Recognition of a cyanobacterial regulator by a helical minibinder

The surface covered by the binder combined helices rich in arginine and lysine, strands bearing both basic and nonpolar side chains, and a loop containing valine and proline. It belonged to a putative transcriptional regulator from Cyanophyceae.

Target sequence: MDKLVGDFAEMSQESHCAVEATLRVIGGRWKVLILRALFGGTQRFSALNRALPGITQKMLTQQLRELEQDGIVHRQVYQQVPPRVEYSLTALGQTLYPVLKSMHDWGETFLASTQAIES

Starting binder, 74 residues: SENEEMIIDDLHELGELFADEVDEKLYEKIKKYVLKNKERYKDGDAVQDAFIKILAKYKGLTYEEVLKKYLEKQ

Here is the predicted structure of the unmutated complex.
């Protein structure tokens, strides 16, 4: 406990910008859901669109571009007619899995505490 | 459906390739037309042909002029 708390406090002092950088990369409504879908493997656009009900094609395109620019998503183009494009996580993108899992686990704890108060 | 998803994938790739020539409004018109007529568009060649024809008509270009742009973008 003390070592873990010390490590976090040290990270917060030295890496305040780094936490903000993480939030800029994964923030918003859709990027976490895109990442979740891509942890399952390589996907085409239509599969991602189906996995994210309510997203417009314009929004999905923009989200994928931002993730590609940040080095999180890899866009592979295959020469054919028309070109085939596949989306996957980069090695850096794969490292977000424990981050998102930790966020999920904490969210479950928060939701359980909120439900107990309201009941 | 599988055919609708093939069309969506193909149109997405074409729309990205032609992003400088095709705005969102034109893209959505092409998409709606092709999906409404999906039984006519059963492979990537058919979808690409429709895309080029509609883009050419909208821009006042010939099919061959748009195809030349397509090949230059490859």

All structures and changes in binding described here were predicted, and none was measured. Each variant was compared with the parent sequence, meaning the best design up to that point. Edits always refer to binder residues.

1. E16P replaced a glutamate in the binder's first helix that formed a salt bridge with target R65. Against the target, the variant was predicted to perform worse than the parent sequence. It could not be placed reliably. Proline removes the charge and lacks the backbone hydrogen that a helix uses, and either loss may have mattered.

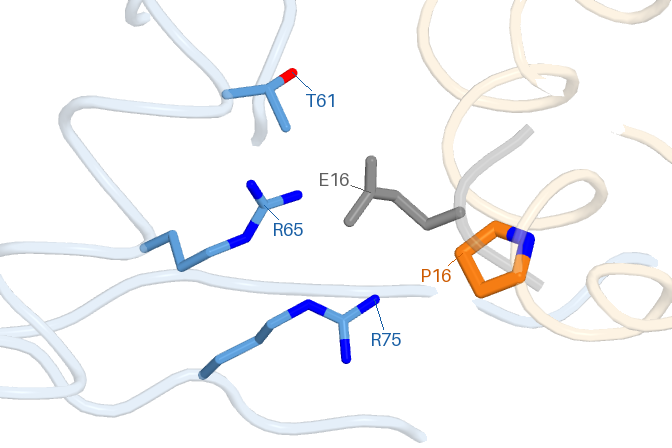
The E16P site, with the old side chain in gray, the new one in orange, and target T61, R65 and R75 in blue. Here and below, any dashes link polar atoms that lie close in one sampled model; the text goes by what most predictions agree on, which may be fewer bonds.

2. E5L changed a glutamate early in the first helix, which rested against target S46 and paired with target R50. The edit was classed as lowering predicted affinity. No dependable binding arrangement emerged, and leucine was probably a poor partner for these polar neighbors.

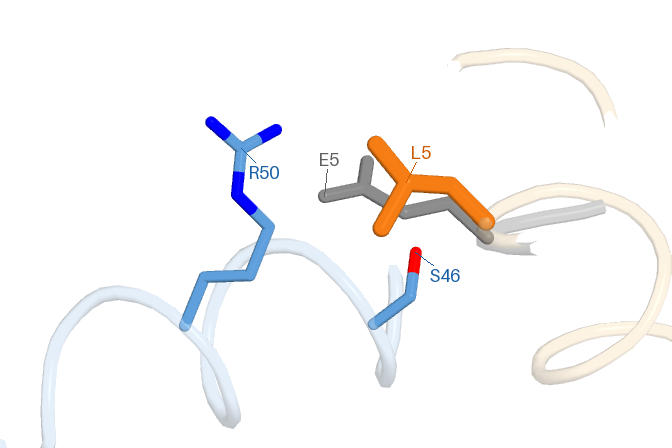
E5L beside target S46 and R50.

3. D9L and E16S were made together in the first helix. Binder D9 had paired with target R44 and hydrogen-bonded to the backbone of F45 and S46 and to the S46 side chain, while binder E16 paired with target R65. Were both adopted, the target would be expected to be held far more weakly. The binder's position became uncertain. Leucine cannot reproduce the aspartate's polar network, a plausible cause, although neither edit was tested alone.

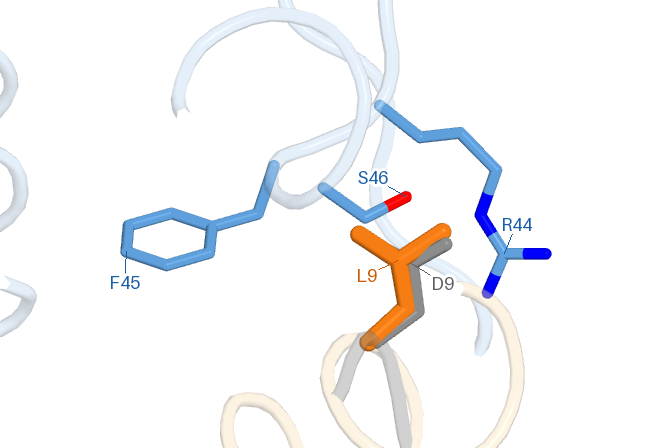
D9L laid onto the parent's pose, with target R44, F45 and S46.

4. G44Q added a side chain in the third helix, where glycine had only grazed target V81 and P82. In the prediction, this variant performed far worse than the parent sequence. The modelled complex was unreliable, but glutamine may have needed more room than the nearby target loop allowed.

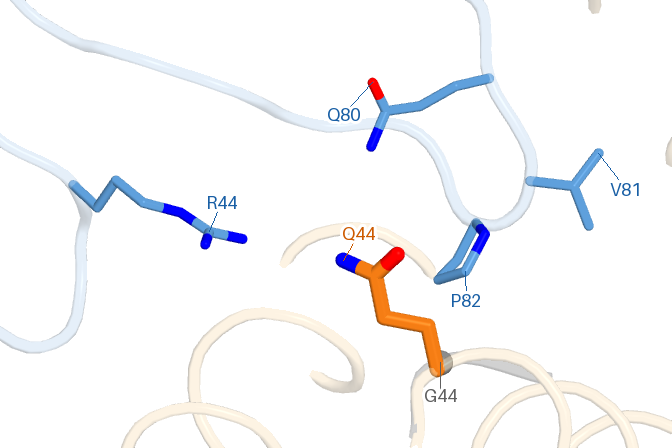
G44Q with target R44, Q80, V81 and P82.

5. E13M was combined with Y70L. In the first helix, E13 had formed a salt bridge with target R75 and lain against P83 and V85; in the fourth, Y70 also met target P83. The pair was rated as enhancing predicted affinity, and both edits entered the parent sequence. M13 lay against target V77, P83 and V85, whereas L70 made no persistent contact. Methionine plausibly suited this nonpolar patch, but the gain could not be assigned to either edit.

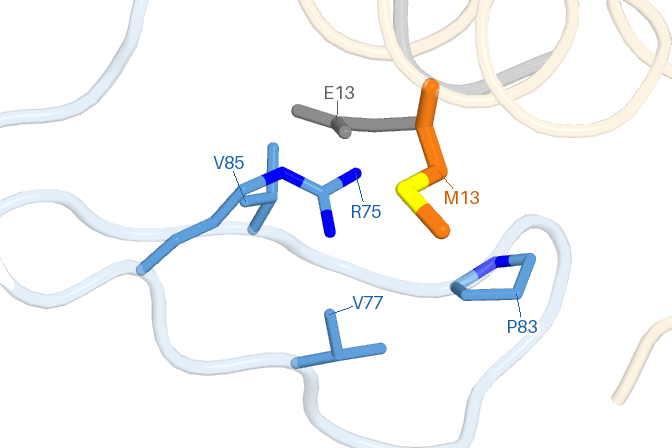
E13M among target R75, V77, P83 and V85.

6. H12L replaced a first-helix histidine that touched target F45 and T61 and hydrogen-bonded to Y87. With this edit, the target was expected to be held far more tightly, and it was carried forward. The binder shifted, placing L12 against target F45, S46, N49 and Q57. Binder D9 gained a salt bridge with target R50 and stopped packing against R44, binder M13 reached target R44 and R84, and binder E5 and I8 left target S46. Leucine probably fitted well beside the aromatic ring of target F45, though the benefit may have come from the whole rearrangement.

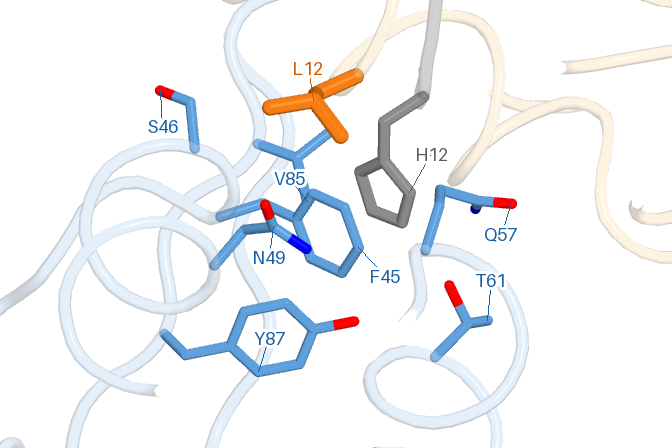
H12L with target F45, S46, N49, Q57, T61, V85 and Y87.

7. D9Y was paired with K73Q. Binder D9 now lay against target S46 and paired with R50, while K73, in the fourth helix, only brushed target V77 and R75. The variant's computed performance fell far below that of the parent sequence. It had no well-defined placement. Exchanging a small acid for a bulky ring beside an arginine seemed the likelier cause, without excluding K73Q.

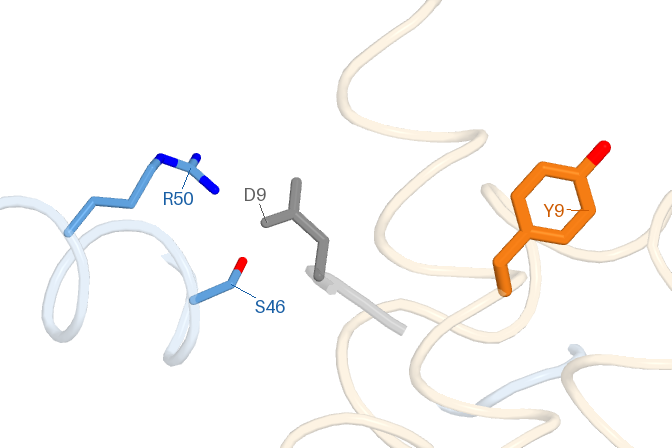
D9Y laid onto the parent's pose, with target S46 and R50.

8. L14A and E16I both altered the first helix. L14 had rested on target P82, and since the shift E16 had lain against target F45 and V85, paired with R75 and hydrogen-bonded to Y87. The combination was classed as greatly lowering predicted affinity. New contacts could not be assigned with confidence. Alanine offers the proline less surface and isoleucine cannot make the glutamate's polar bonds, so both may have contributed.

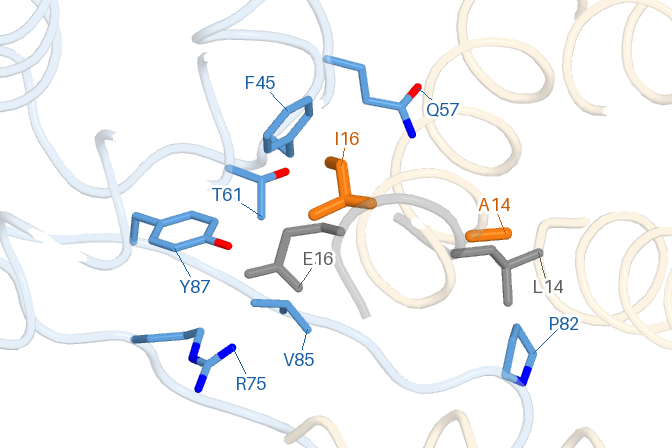
E16I and L14A with target F45, R75, P82, V85 and Y87 among the residues drawn.

9. L12K and L70M changed the leucine against target F45, S46, N49 and Q57 and the fourth-helix leucine that by now touched target P83. Were they adopted, the predicted hold on the target would be far weaker. M70 kept its contact, and K12 hydrogen-bonded to target N49 but lost F45. Binder Y27 gained a hydrogen bond to target Q57, while the backbone of binder G15 and A19 lost bonds to target Q57 and K58, and binder L17 left target V85. This suggested that lysine unseated the first helix, although its effect was not isolated.

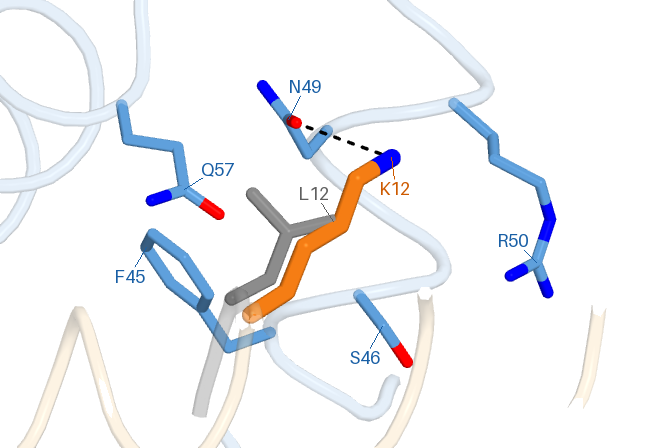
L12K with target F45, S46, N49, R50 and Q57.

10. E16I was next combined with L70V. The glutamate had engaged target F45, R75, V85 and Y87, and the leucine target P83. Against the target, this variant was computed to perform far worse than the parent sequence. No trustworthy arrangement was obtained. The similar results of both variants containing E16I pointed to the lost salt bridge and hydrogen bond, though each carried a second edit.

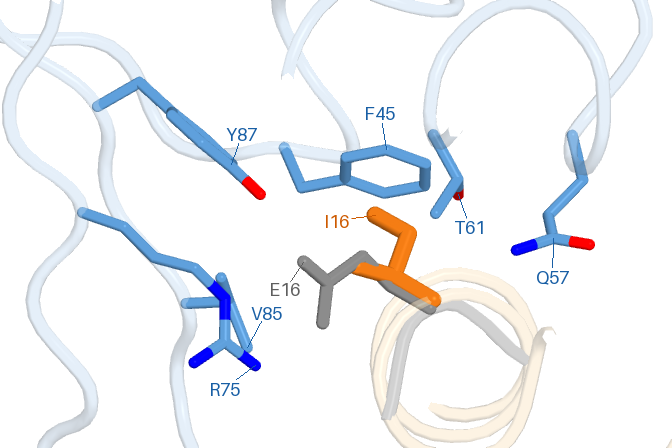
E16I laid onto the parent's pose, with target residues including F45, R75, V85 and Y87.

11. E5Q removed the charge from a first-helix residue that now made only glancing contact with target R50. The edit was rated as sharply lowering predicted affinity. The binder's placement was left unresolved. Weaker attraction to the basic surface was conceivable, but so marginal a contact did not explain so large a loss.

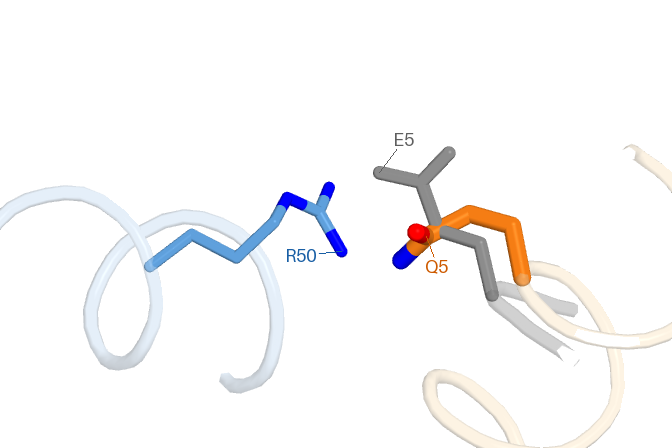
E5Q laid onto the parent's pose, near target R50.

12. E5Q, at the fringe of target R50, was then combined with M13E, which replaced the methionine lying against target R44, R84 and V85. With both adopted, the target was predicted to be held more tightly, and this became the parent sequence. Q5 remained peripheral. E13 formed a salt bridge with target R44 and hydrogen bonds to the backbone of S46 and V85 and to the S46 side chain, while binder A19 lost contact with target T61. Since E5Q alone had fared badly, the gain was attributable to M13E in this background. The earlier shift had apparently given glutamate partners that it lacked in the starting design.

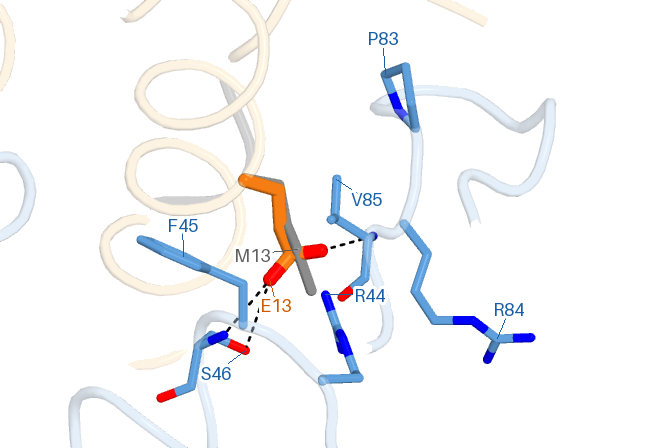
M13E with target R44, F45, S46, P83, R84 and V85.

13. D20Q and Q48M changed a first-helix aspartate paired with target R65 and a third-helix glutamine resting on target V81 and P82. The variant was predicted to perform far worse than the parent sequence. M48 kept the same loop contacts, but Q20 had no lasting partner. Loss of the salt bridge was the more evident explanation, though methionine may have added to the cost.

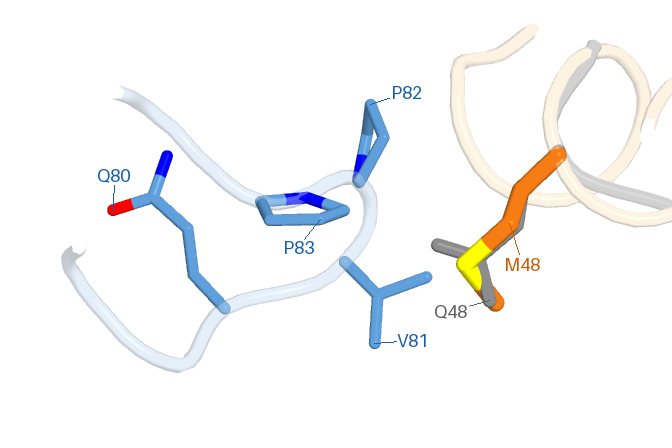
Q48M beside target Q80, V81, P82 and P83.

14. E13K and Q48K placed lysines where the binder had bonded to target R44, S46 and V85 and leaned on target V81 and P82, respectively. The pair was classed as strongly lowering computed affinity. It yielded no credible binding geometry. K13 would probably be repelled by target R44 and could not accept the glutamate's hydrogen bonds; the share due to K48 remained unknown.

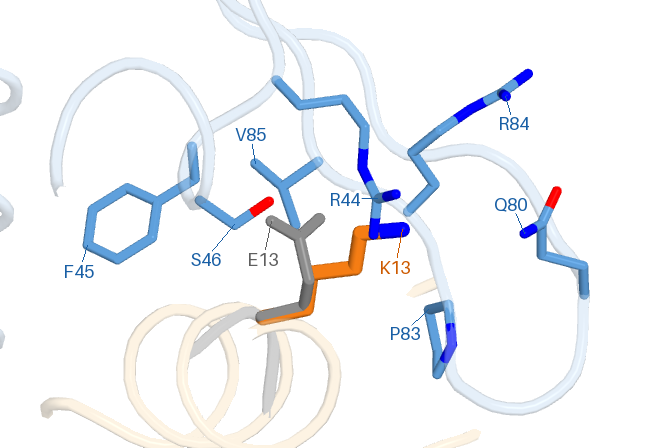
E13K laid onto the parent's pose, with target residues including R44, S46, R84 and V85.

15. D9G removed the first-helix side chain that touched target S46 and paired with R50. Were it adopted, the target would be expected to be held more weakly. G9 scarcely reached target S46, although binder A19 regained contact with target T61. The missing salt bridge, perhaps together with glycine's low helix propensity, probably accounted for the decline.

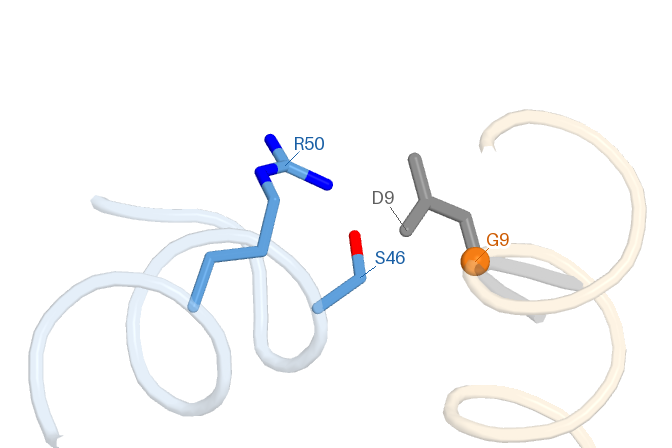
D9G beside target S46 and R50.

16. D10W put a large aromatic residue in place of a first-helix aspartate lying against target P82. The variant's predicted performance was about level with that of the parent sequence, which was retained. W10 met the same proline and found no further partner, suggesting that its extra surface went largely unused.

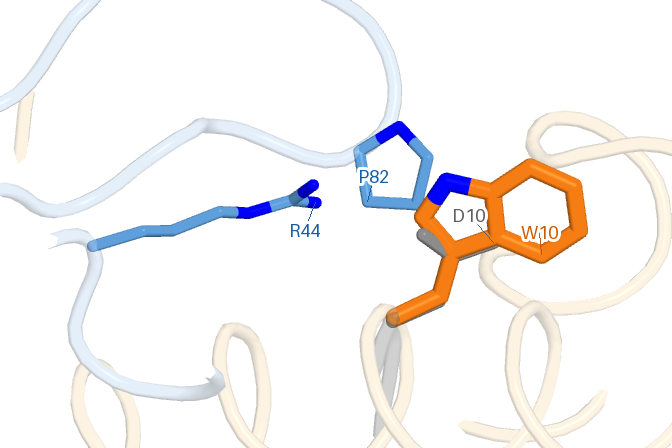
D10W with target R44 and P82.

17. L12Y enlarged the first-helix residue seated against target F45, S46, N49 and Q57. The edit was rated as greatly lowering predicted affinity. Y12 touched the same residues, so the contacts alone did not explain the result. A longer, rigid ring bearing a hydroxyl may have fitted the site less well than leucine.

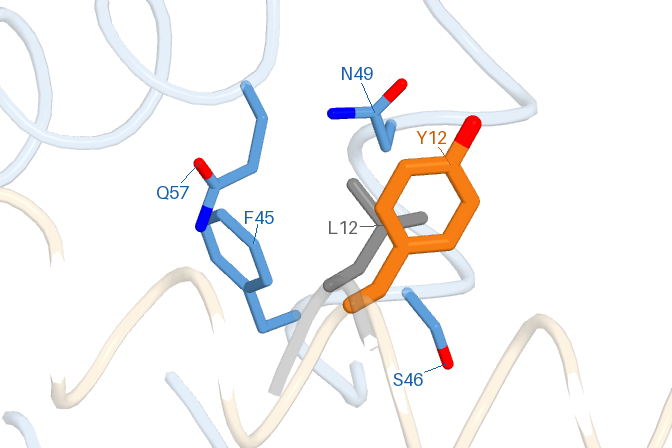
L12Y among target F45, S46, N49 and Q57.

18. D20W replaced the first-helix aspartate paired with target R65. With this edit, the modelled hold on the target was weaker, and the parent sequence was kept. W20 only skimmed target R65, which instead formed a salt bridge with binder E16 and a hydrogen bond to its backbone. These new bonds apparently did not make up for the change.

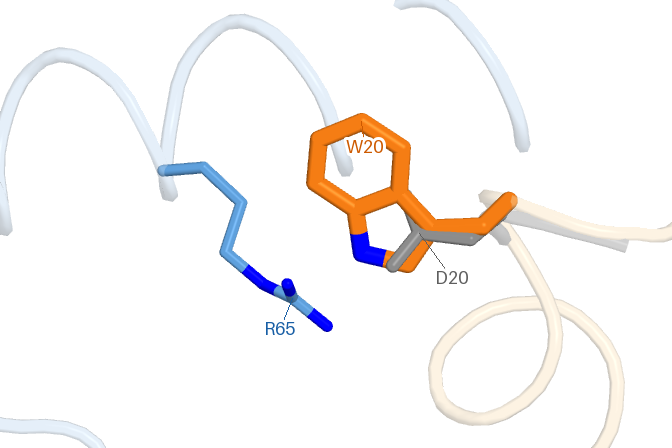
D20W beside target R65.

The best design overall was variant 12, which differed from the start by E5Q, H12L and Y70L and was predicted to bind far better, with a confidently modelled interface.

Final sequence: SENEQMIIDDLLELGELFADEVDEKLYEKIKKYVLKNKERYKDGDAVQDAFIKILAKYKGLTYEEVLKKLLEKQ

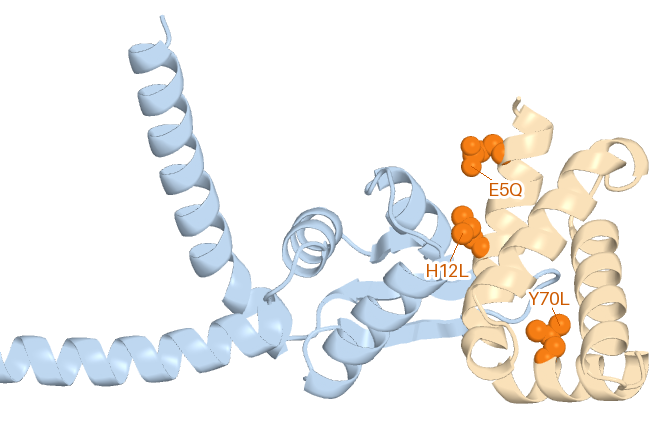
The whole final complex, with the target in pale blue, the binder in pale orange and the side chains that differ from the start as orange spheres.

The predictions favored a first helix that presented acids to the target's arginines around a well-fitted leucine. Leucine at binder position 12, against target F45, brought a large gain by itself and outranked histidine and tyrosine. In the resulting arrangement, binder D9, E13, E16 and D20 paired with target R50, R44, R75 and R65, respectively. The glutamates also accepted hydrogen bonds, E13 from target S46 and the nearby backbone and E16 from target Y87. The preference at position 13 appeared to depend on how the helix sat, since methionine had been part of an improvement before the shift.

Packing completed the modelled interface, with binder L14, L17, Q48 and L70 covering the nonpolar stretch formed by target V77, V81, P82, P83 and V85, though their separate contributions were not established. The backbone at binder G15 and A19 bonded to target Q57 and K58. Binder position 10 tolerated tryptophan without benefit, and Q5 was retained with no evidence that it helped in itself.

The predictions argued against removing the acids at binder positions 9, 16 and 20, putting proline in the first helix, or placing tyrosine at position 12. Glutamine in place of binder G44 was strongly disfavored in the starting design. Variants that brought lysine to this basic surface, at binder position 12 or at 13 and 48, were also predicted to bind far more weakly, although no lysine was tested alone.